The surface this nanobody covers is a patch of strands and neighbouring loops on a DUF2147 domain-containing protein from unclassified Candidatus Rokubacteria, with aromatic, aliphatic and positively charged side chains lying close together.

Target sequence: MSMIGASLVVLLGLTAGSAQQPTVDGTWEGTWATGGSRGGLVLRLTQSGERVWGTYDVDGGPAGTLRGLLVKGTLKDDDLTLAGHGRTLFEGRVRGETIVGSYRATKTFKEFYVRRR

Starting nanobody: QVQLQESGGGLVQAGGSLRLSCAASGRISSDIVMGWFRQAPGKEREFVAAISWRGDGTYDADSVKGRFAISRDNAKNTVYLQMNSLKPEDTAVYYCAALDPMANVYNLGEIDYWGQGTQVTVSS

Folding the sequences together gives this model.
């Protein structure tokens, strides 16, 4: 079997198979942190095509644990964007079983890291 | 924009009680957290208590735990601070604030909106 034949099969297989499956459905659990503050983060996401929606829970913030905060957004390739109420925005990169990114609000910026539960 | 107006400050004797109010107006997100901070003479502004606008979470600073209670009336867009068993060291300007669920209350630059403040003076 030639190297050209093996390379072509691999490229066609990756192109045909990799773009079609949902990658963020489910529950993701981890942390947010920056500037000497940190807490828990849970994302519960549903995906249809590029459209994503769900909730997040926050632990360790100024009102303790808040649950069921709404988000919606998109997954384009590996780039996840979720908007909450107000000016809240999650932007993350999906890598298999992890999502790493940032959370922004009016005057608040945090980094987050979550893994599929 | 959120605008915040405190009221209910004044002079009270030690051991007494006082209730502060904070009327919020403007675009109030369901995800917002409302809080009280205070600044005593010669000290930095410090966190006192917070409540989620949804009403599903509260938190009190250790220095006021058991003596102060934060509450809300969303029909009136108002947050309250009930202050009981007041001590002279509670003397301060009290500020209402609006902040994000992930804000660090020990970093005042993360607080989205401030009220103008109301003076509380506790005499011995």
């Amino acid at each position: 079997m030639s190297m050209i034949g093996a390379s072509l099969v691999v490229l066609l297989g990756l192109t045909a198979g990799s773009a079609q499956q949902p990658t963020v459905d489910g529950t993701w659990e981890g942390t947010w942190a920056t500037g000497g503050s940190r807490g828990g983060l849970v994302l519960r996401l549903t995906q249809s095509g590029e459209r994503v929606w769900g909730t997040y829970d926050v632990d360790g913030g100024p009102a303790g644990t808040l649950r069921g905060l709404l988000v919606k957004g998109t997954l384009k390739d590996d780039d996840l964007t979720l908007a909450g109420h107000g000016r809240t925005l999650f932007e993350g990169r999906v890598r298999g079983e992890t999502i790493v990114g940032s959370y922004r609000a009016t005057k608040t910026f945090k980094e987050f890291y979550v893994r599929r539960r | 924009q959120v605008q915040l107006q405190e009221s209910g400050g004044g002079l009270v004797q030690a051991g007494g009680s006082l209730r502060l109010s904070c009327a919020a107006s403007g675009r109030i997100s369901s995800d917002i957290v409302m809080g009280w901070f205070r600044q005593a003479p010669g000290k930095e502004r410090e966190f006192v208590a917070a409540i989620s606008w949804r009403g599903d979470g509260t938190y009190d600073a250790d220095s006021v735990k058991g003596r102060f209670a934060i509450s809300r009336d969303n029909a009136k867009n108002t947050v309250y601070l009930q202050m009981n068993s007041l001590k002279p060291e509670d003397t301060a300007v009290y500020y209402c604030a609006a902040l994000d669920p992930m804000a660090n209350v020990y970093n005042l630059g993360e607080i989205d909106y401030w009220g103008q403040g109301t003076q509380v003076t506790v005499s011995s």

Residues are numbered sequentially along each chain, not by an antibody scheme. Every structure here, and every verdict on whether binding rises, falls or holds, comes from computation rather than measurement. Mutations are always in the binder, and each design is compared with the parent sequence, the best one so far.

What do T58R and M102V do to the starting nanobody? T58 in CDR2 only grazes target A63, while M102 in CDR3 nestles among target W32, V58, F90, Y103 and K110.

Result: Computed binding goes down sharply, and the model cannot place the binder reliably. A short, branched valine probably cannot fill methionine's largely hydrophobic pocket, though the arginine could also contribute.

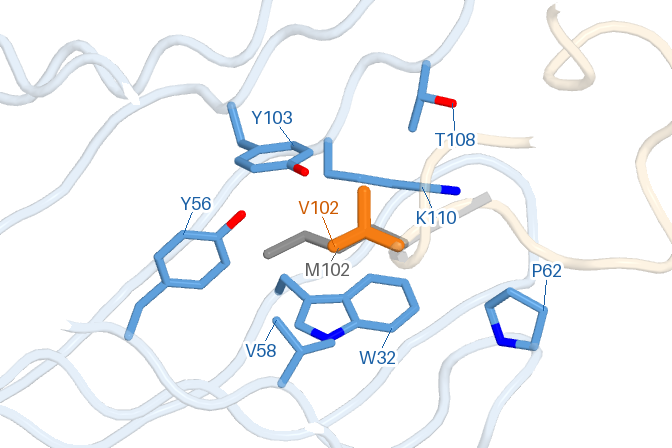
M102V laid onto the parent's pose near target W32, V58 and Y103, with the old side chain gray, the new one orange and target residues blue. Dashes in these pictures mark polar contacts in a single prediction; the text goes by what most predictions agree on, which may be fewer bonds.

How does the binder respond to S52F and A103G? S52 in CDR2 rests against target L66, and A103 in CDR3 brushes target P62 and T108.

Result: The design ranks worse. Neither new residue holds a steady contact, binder R54 loses its hydrogen bond to the target R67 backbone, and binder P101 leaves L66. The ring may be too bulky, or glycine may loosen CDR3.

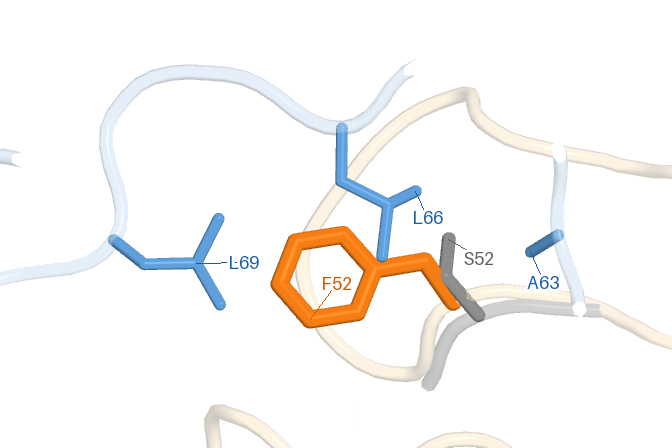
S52F beside target A63, L66 and L69.

What about D56T with D100E? D56 in CDR2 skims target L66 and R67. D100 in CDR3 hydrogen-bonds to target Y103 and packs against it, A105 and T108.

Result: This design is predicted to bind far worse, with no dependable pose. Glutamate keeps the charge but adds a carbon, which may spoil a closely fitted hydrogen bond; the threonine's share is unknown.

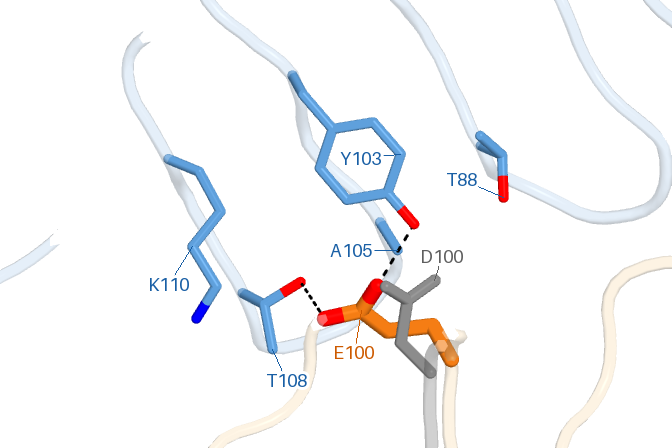
D100E with target Y103, A105 and T108.

Suppose the mutations are S30E and T58R? S30 in CDR1 has only a glancing contact with target H85, as T58 has with target A63.

Result: Computed binding goes up, and this becomes the parent sequence. E30 packs against H85, and R58 forms a backbone-to-backbone hydrogen bond with A63. Either could account for the gain. That arginine is tolerated here points to M102V as the likelier cause of the earlier loss.

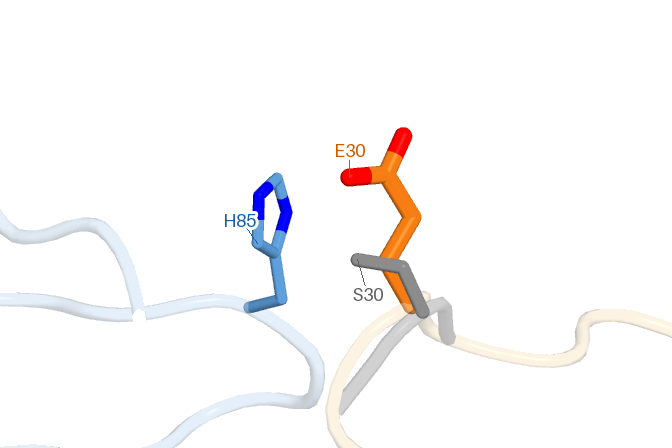
S30E next to target H85.

What follows from S52T and G109D? S52 lies against target L66, and G109 in CDR3 just reaches target K107.

Result: The design ranks far worse. The new residues keep those same contacts, but target A63 loses both its packing with binder V33 and its hydrogen bond with R58. Threonine's extra methyl may shift CDR2, or CDR3 may need glycine's flexibility.

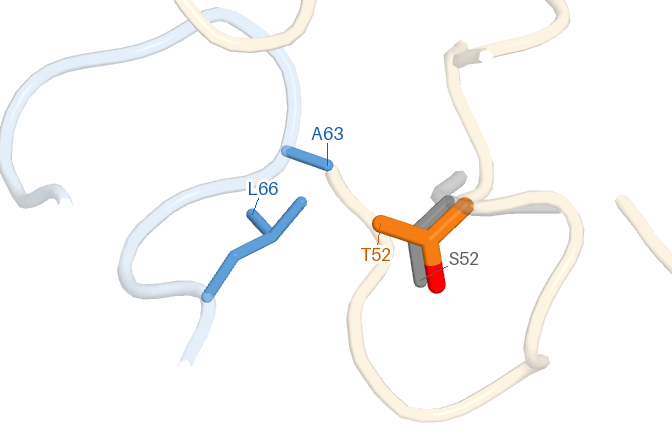
S52T near target A63 and L66.

Where do S52K and E110P lead? Serine again gives up its place against target L66, and binder E110 in CDR3 starts with a salt bridge to target K110.

Result: Computed binding falls steeply, and no trustworthy pose emerges. Proline cannot make the salt bridge and constrains the backbone, while lysine brings length and charge beside a leucine. Both are plausible causes.

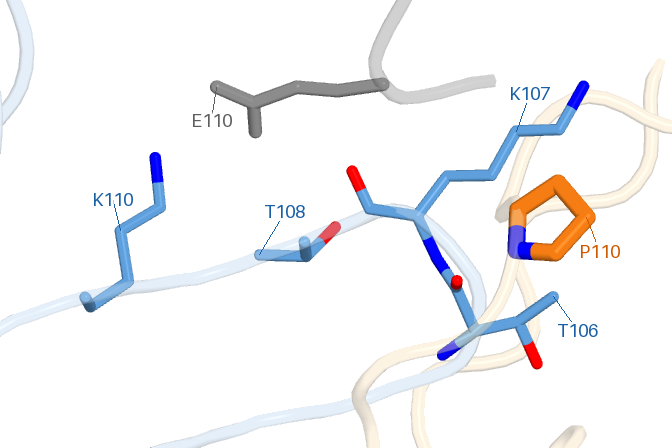
E110P laid onto the parent's pose near target K107 and K110.

What happens with I32H and R58T? I32 in CDR1 has no steady partner, and R58 hydrogen-bonds through its backbone to target A63.

Result: The ranking is about the same, and the parent sequence stays. H32 packs on target R87 and hydrogen-bonds to it, but T58 only grazes A63, and binder D31 loses a hydrogen bond to target T88. Gains and losses may cancel, or position 58 may matter little.

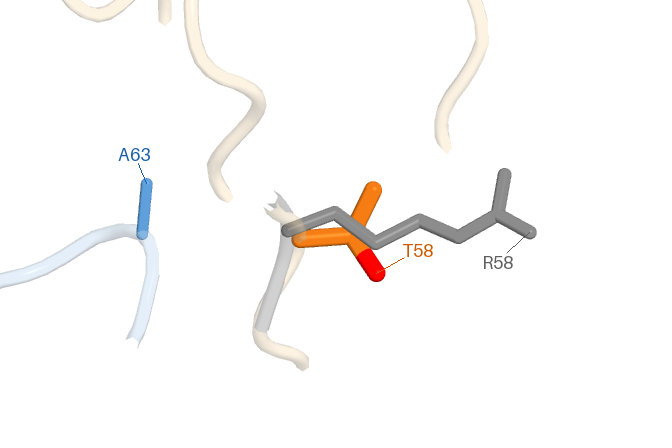
R58T beside target A63.

How do G57A and Y106N fare? G57 in CDR2 lightly touches target A63, T65 and L66, while binder Y106 in CDR3 makes no lasting contact.

Result: The design is predicted to bind better, and both mutations are carried forward. Contacts at these positions are unchanged; elsewhere, binder D31 gains target L69 and R58 loses its bond to A63. Alanine might stiffen CDR2, but the contacts do not explain the gain.

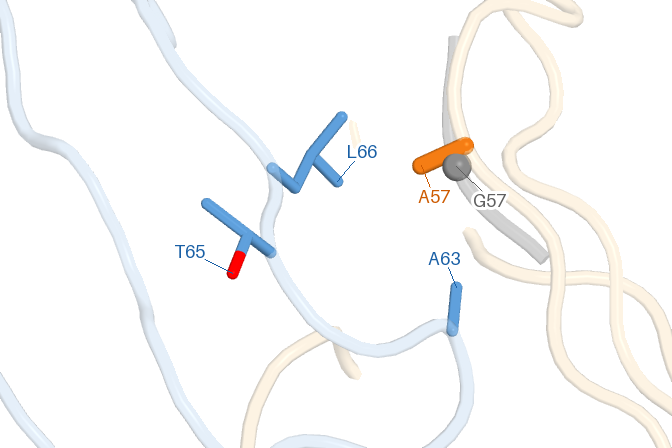
G57A with target A63, T65 and L66.

And E30S together with M102G? E30 leans on target H85, and M102 occupies the pocket around target W32, F90 and Y103.

Result: Computed binding drops a long way, leaving the pose uncertain. The starting nanobody docks with serine at 30, so suspicion falls mainly on glycine, which has no side chain to fill the pocket.

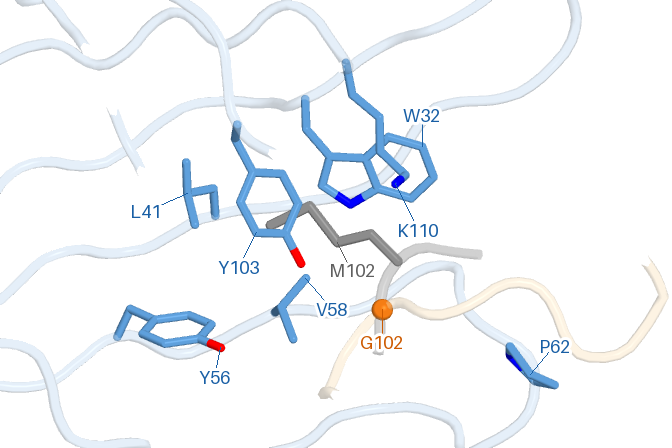
M102G among target W32, Y56, V58 and Y103.

What do we get from I51L and D100E? I51 in CDR2 skims target A63, and D100 has its hydrogen bond to target Y103, with A105 and T108 alongside.

Result: The design ranks far worse. L51 still only skims A63. E100 keeps A105 but loses Y103 and T108, hydrogen-bonding to target T88 instead. Both designs containing D100E fall heavily, which suggests that aspartate's shorter reach matters, although neither tests it alone.

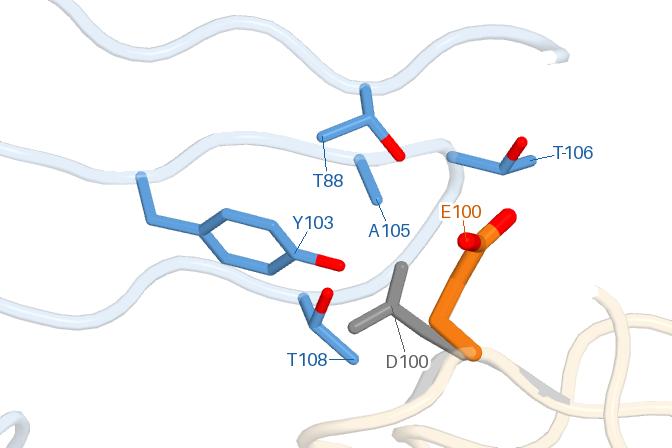
D100E near target T88, Y103 and A105.

What is the effect of A57V and N104H? A57 sits at the edge of target A63, T65 and L66, and N104 in CDR3 packs against target S37.

Result: Much worse binding is predicted. V57 packs on L66 and H104 stays on S37, so the contacts offer no clear explanation. The larger side chains may strain their loops.

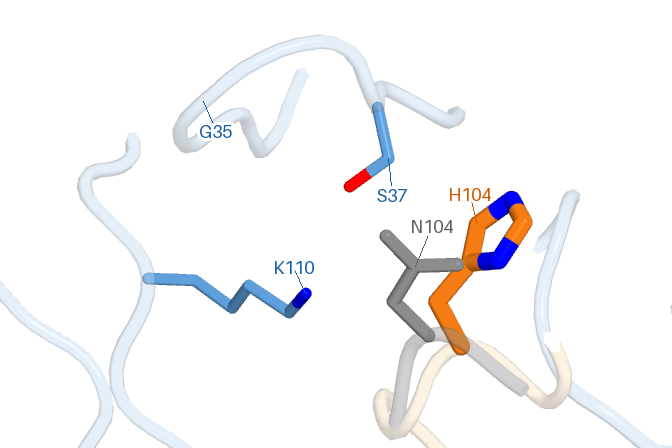
N104H beside target G35, S37 and K110.

How about P101V and D112E, both in CDR3? P101 packs against target L66 and L69. D112 touches target T106 and hydrogen-bonds to the target K107 backbone.

Result: Computed binding goes up, giving a new parent sequence. V101 keeps both leucines, and E112 forms a salt bridge with target R87 while packing on T106 and K107. Binder E30 replaces D31 against L69 and adds hydrogen bonds to target H85 and the L70 backbone. Glutamate's longer reach and a loop freed from proline may both help.

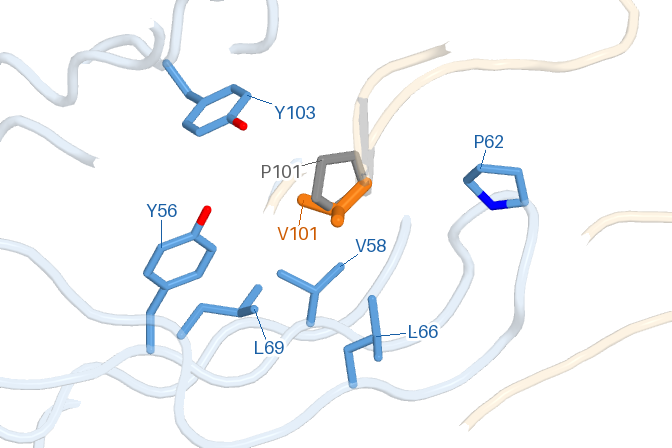
P101V with target L66, L69 and Y103.

What comes of A50R and Y59R in CDR2? A50 rests on target P62, and Y59 on target A63.

Result: The design ranks far worse. R50 packs on A63 and hydrogen-bonds to the backbone of P62 and A63, but R59 merely brushes target G61, and binder V33 loses A63. Long, charged side chains seem a poor substitute for close packing on this small, nonpolar loop.

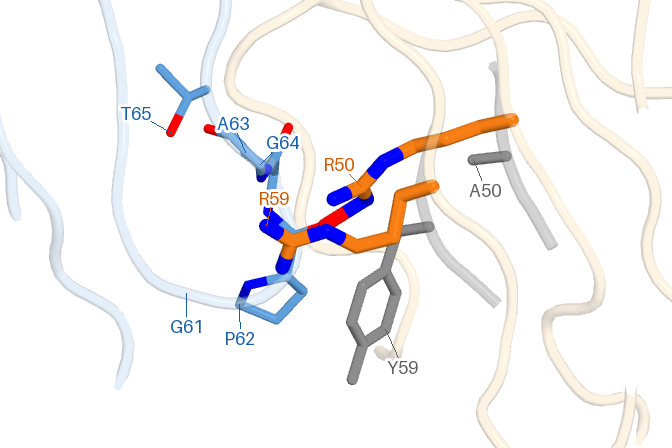
A50R and Y59R around target G61, P62 and A63.

What if the mutations are E30M and M102Y? E30 has its hydrogen bonds to target H85 and L70, and M102 is surrounded by target W32, Y56, V58, F90, Y103 and K110.

Result: Computed binding goes down heavily, with no convincing pose. Methionine at 30 cannot reproduce the carboxylate's bonds, and tyrosine may be too wide and rigid at 102. Smaller and larger replacements there all accompany steep losses, suggesting a pocket matched to methionine's slim, flexible shape.

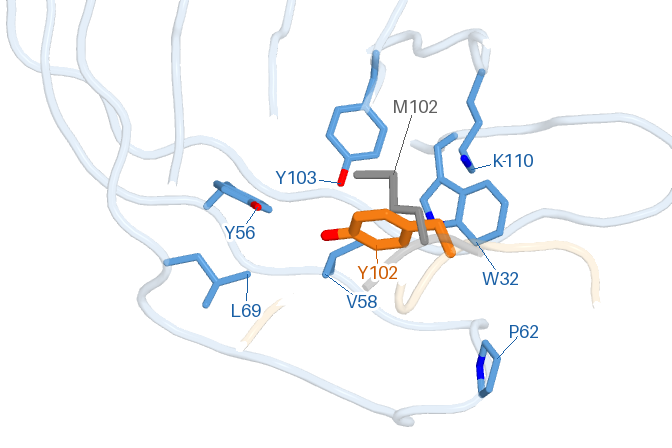
M102Y among target W32, Y56, V58 and Y103.

How does the complex take V101T and E110R? V101 lies on target L66 and L69, and binder E110 pairs with target K110.

Result: The design is predicted to bind far worse, and it adopts a different pose in which neither new residue has a steady contact. Threonine puts a hydroxyl where the leucines likely prefer hydrocarbon, and arginine would replace attraction to K110 with repulsion.

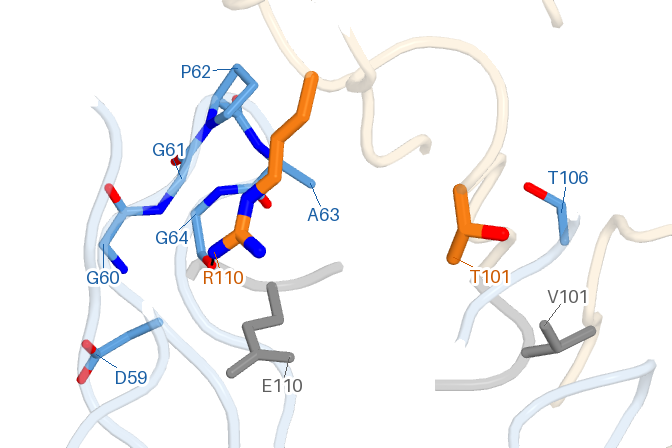
V101T and E110R, with the old binder laid onto the new pose, near target G61, P62, A63 and T106.

What do S52N and D56P bring to CDR2? S52 packs against target L66, which D56 only grazes.

Result: The design ranks worse. N52 contacts A63 and L66, P56 brushes A63 and T65, and binder R58 gains contacts along target G61 to A63. However, binder Y59 loses A63 and D31 loses its packing on target T88. A larger residue at 52, or proline's rigidity, may reposition the loop unfavorably.

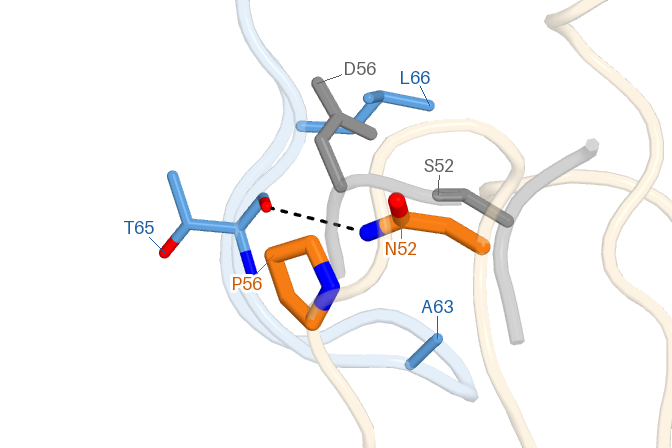
S52N and D56P beside target A63, T65 and L66.

The best design overall carries S30E, G57A, T58R, P101V, Y106N and D112E. It is predicted to bind far better than the starting nanobody, and its interface is modelled with confidence.

Final sequence: QVQLQESGGGLVQAGGSLRLSCAASGRISEDIVMGWFRQAPGKEREFVAAISWRGDARYDADSVKGRFAISRDNAKNTVYLQMNSLKPEDTAVYYCAALDVMANVNNLGEIEYWGQGTQVTVSS

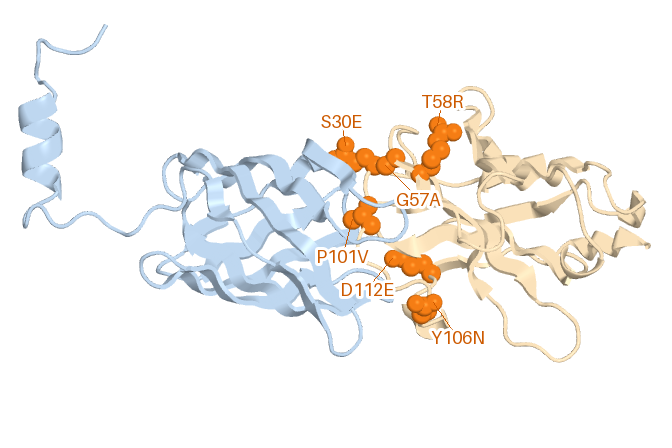
The whole final complex, with the target pale blue, the binder pale orange and side chains that differ from the start as orange spheres.

So what does this target want? The predictions favor methionine at binder position 102, in the pocket lined by target W32, Y56, V58, F90 and Y103. Beside it, they favor a nonpolar residue such as V101 against target L66 and L69, and the short acid D100 bonded to target Y103.

Around that core, they favor acidic side chains. Binder D31, D100 and E112 form salt bridges with target R87, binder E110 pairs with target K110, and binder E30 bonds to target H85 and the L70 backbone. Over target P62, A63 and L66, they favor close packing by the compact binder residues V33, A50, S52 and A57, along with the ring of Y59.

The predictions count against resizing M102, lengthening D100, enlarging S52, removing the negative charge at binder position 110, or placing arginines at 50 and 59. Because every design changes residues in pairs, these preferences remain inferences, firmest where several designs agree.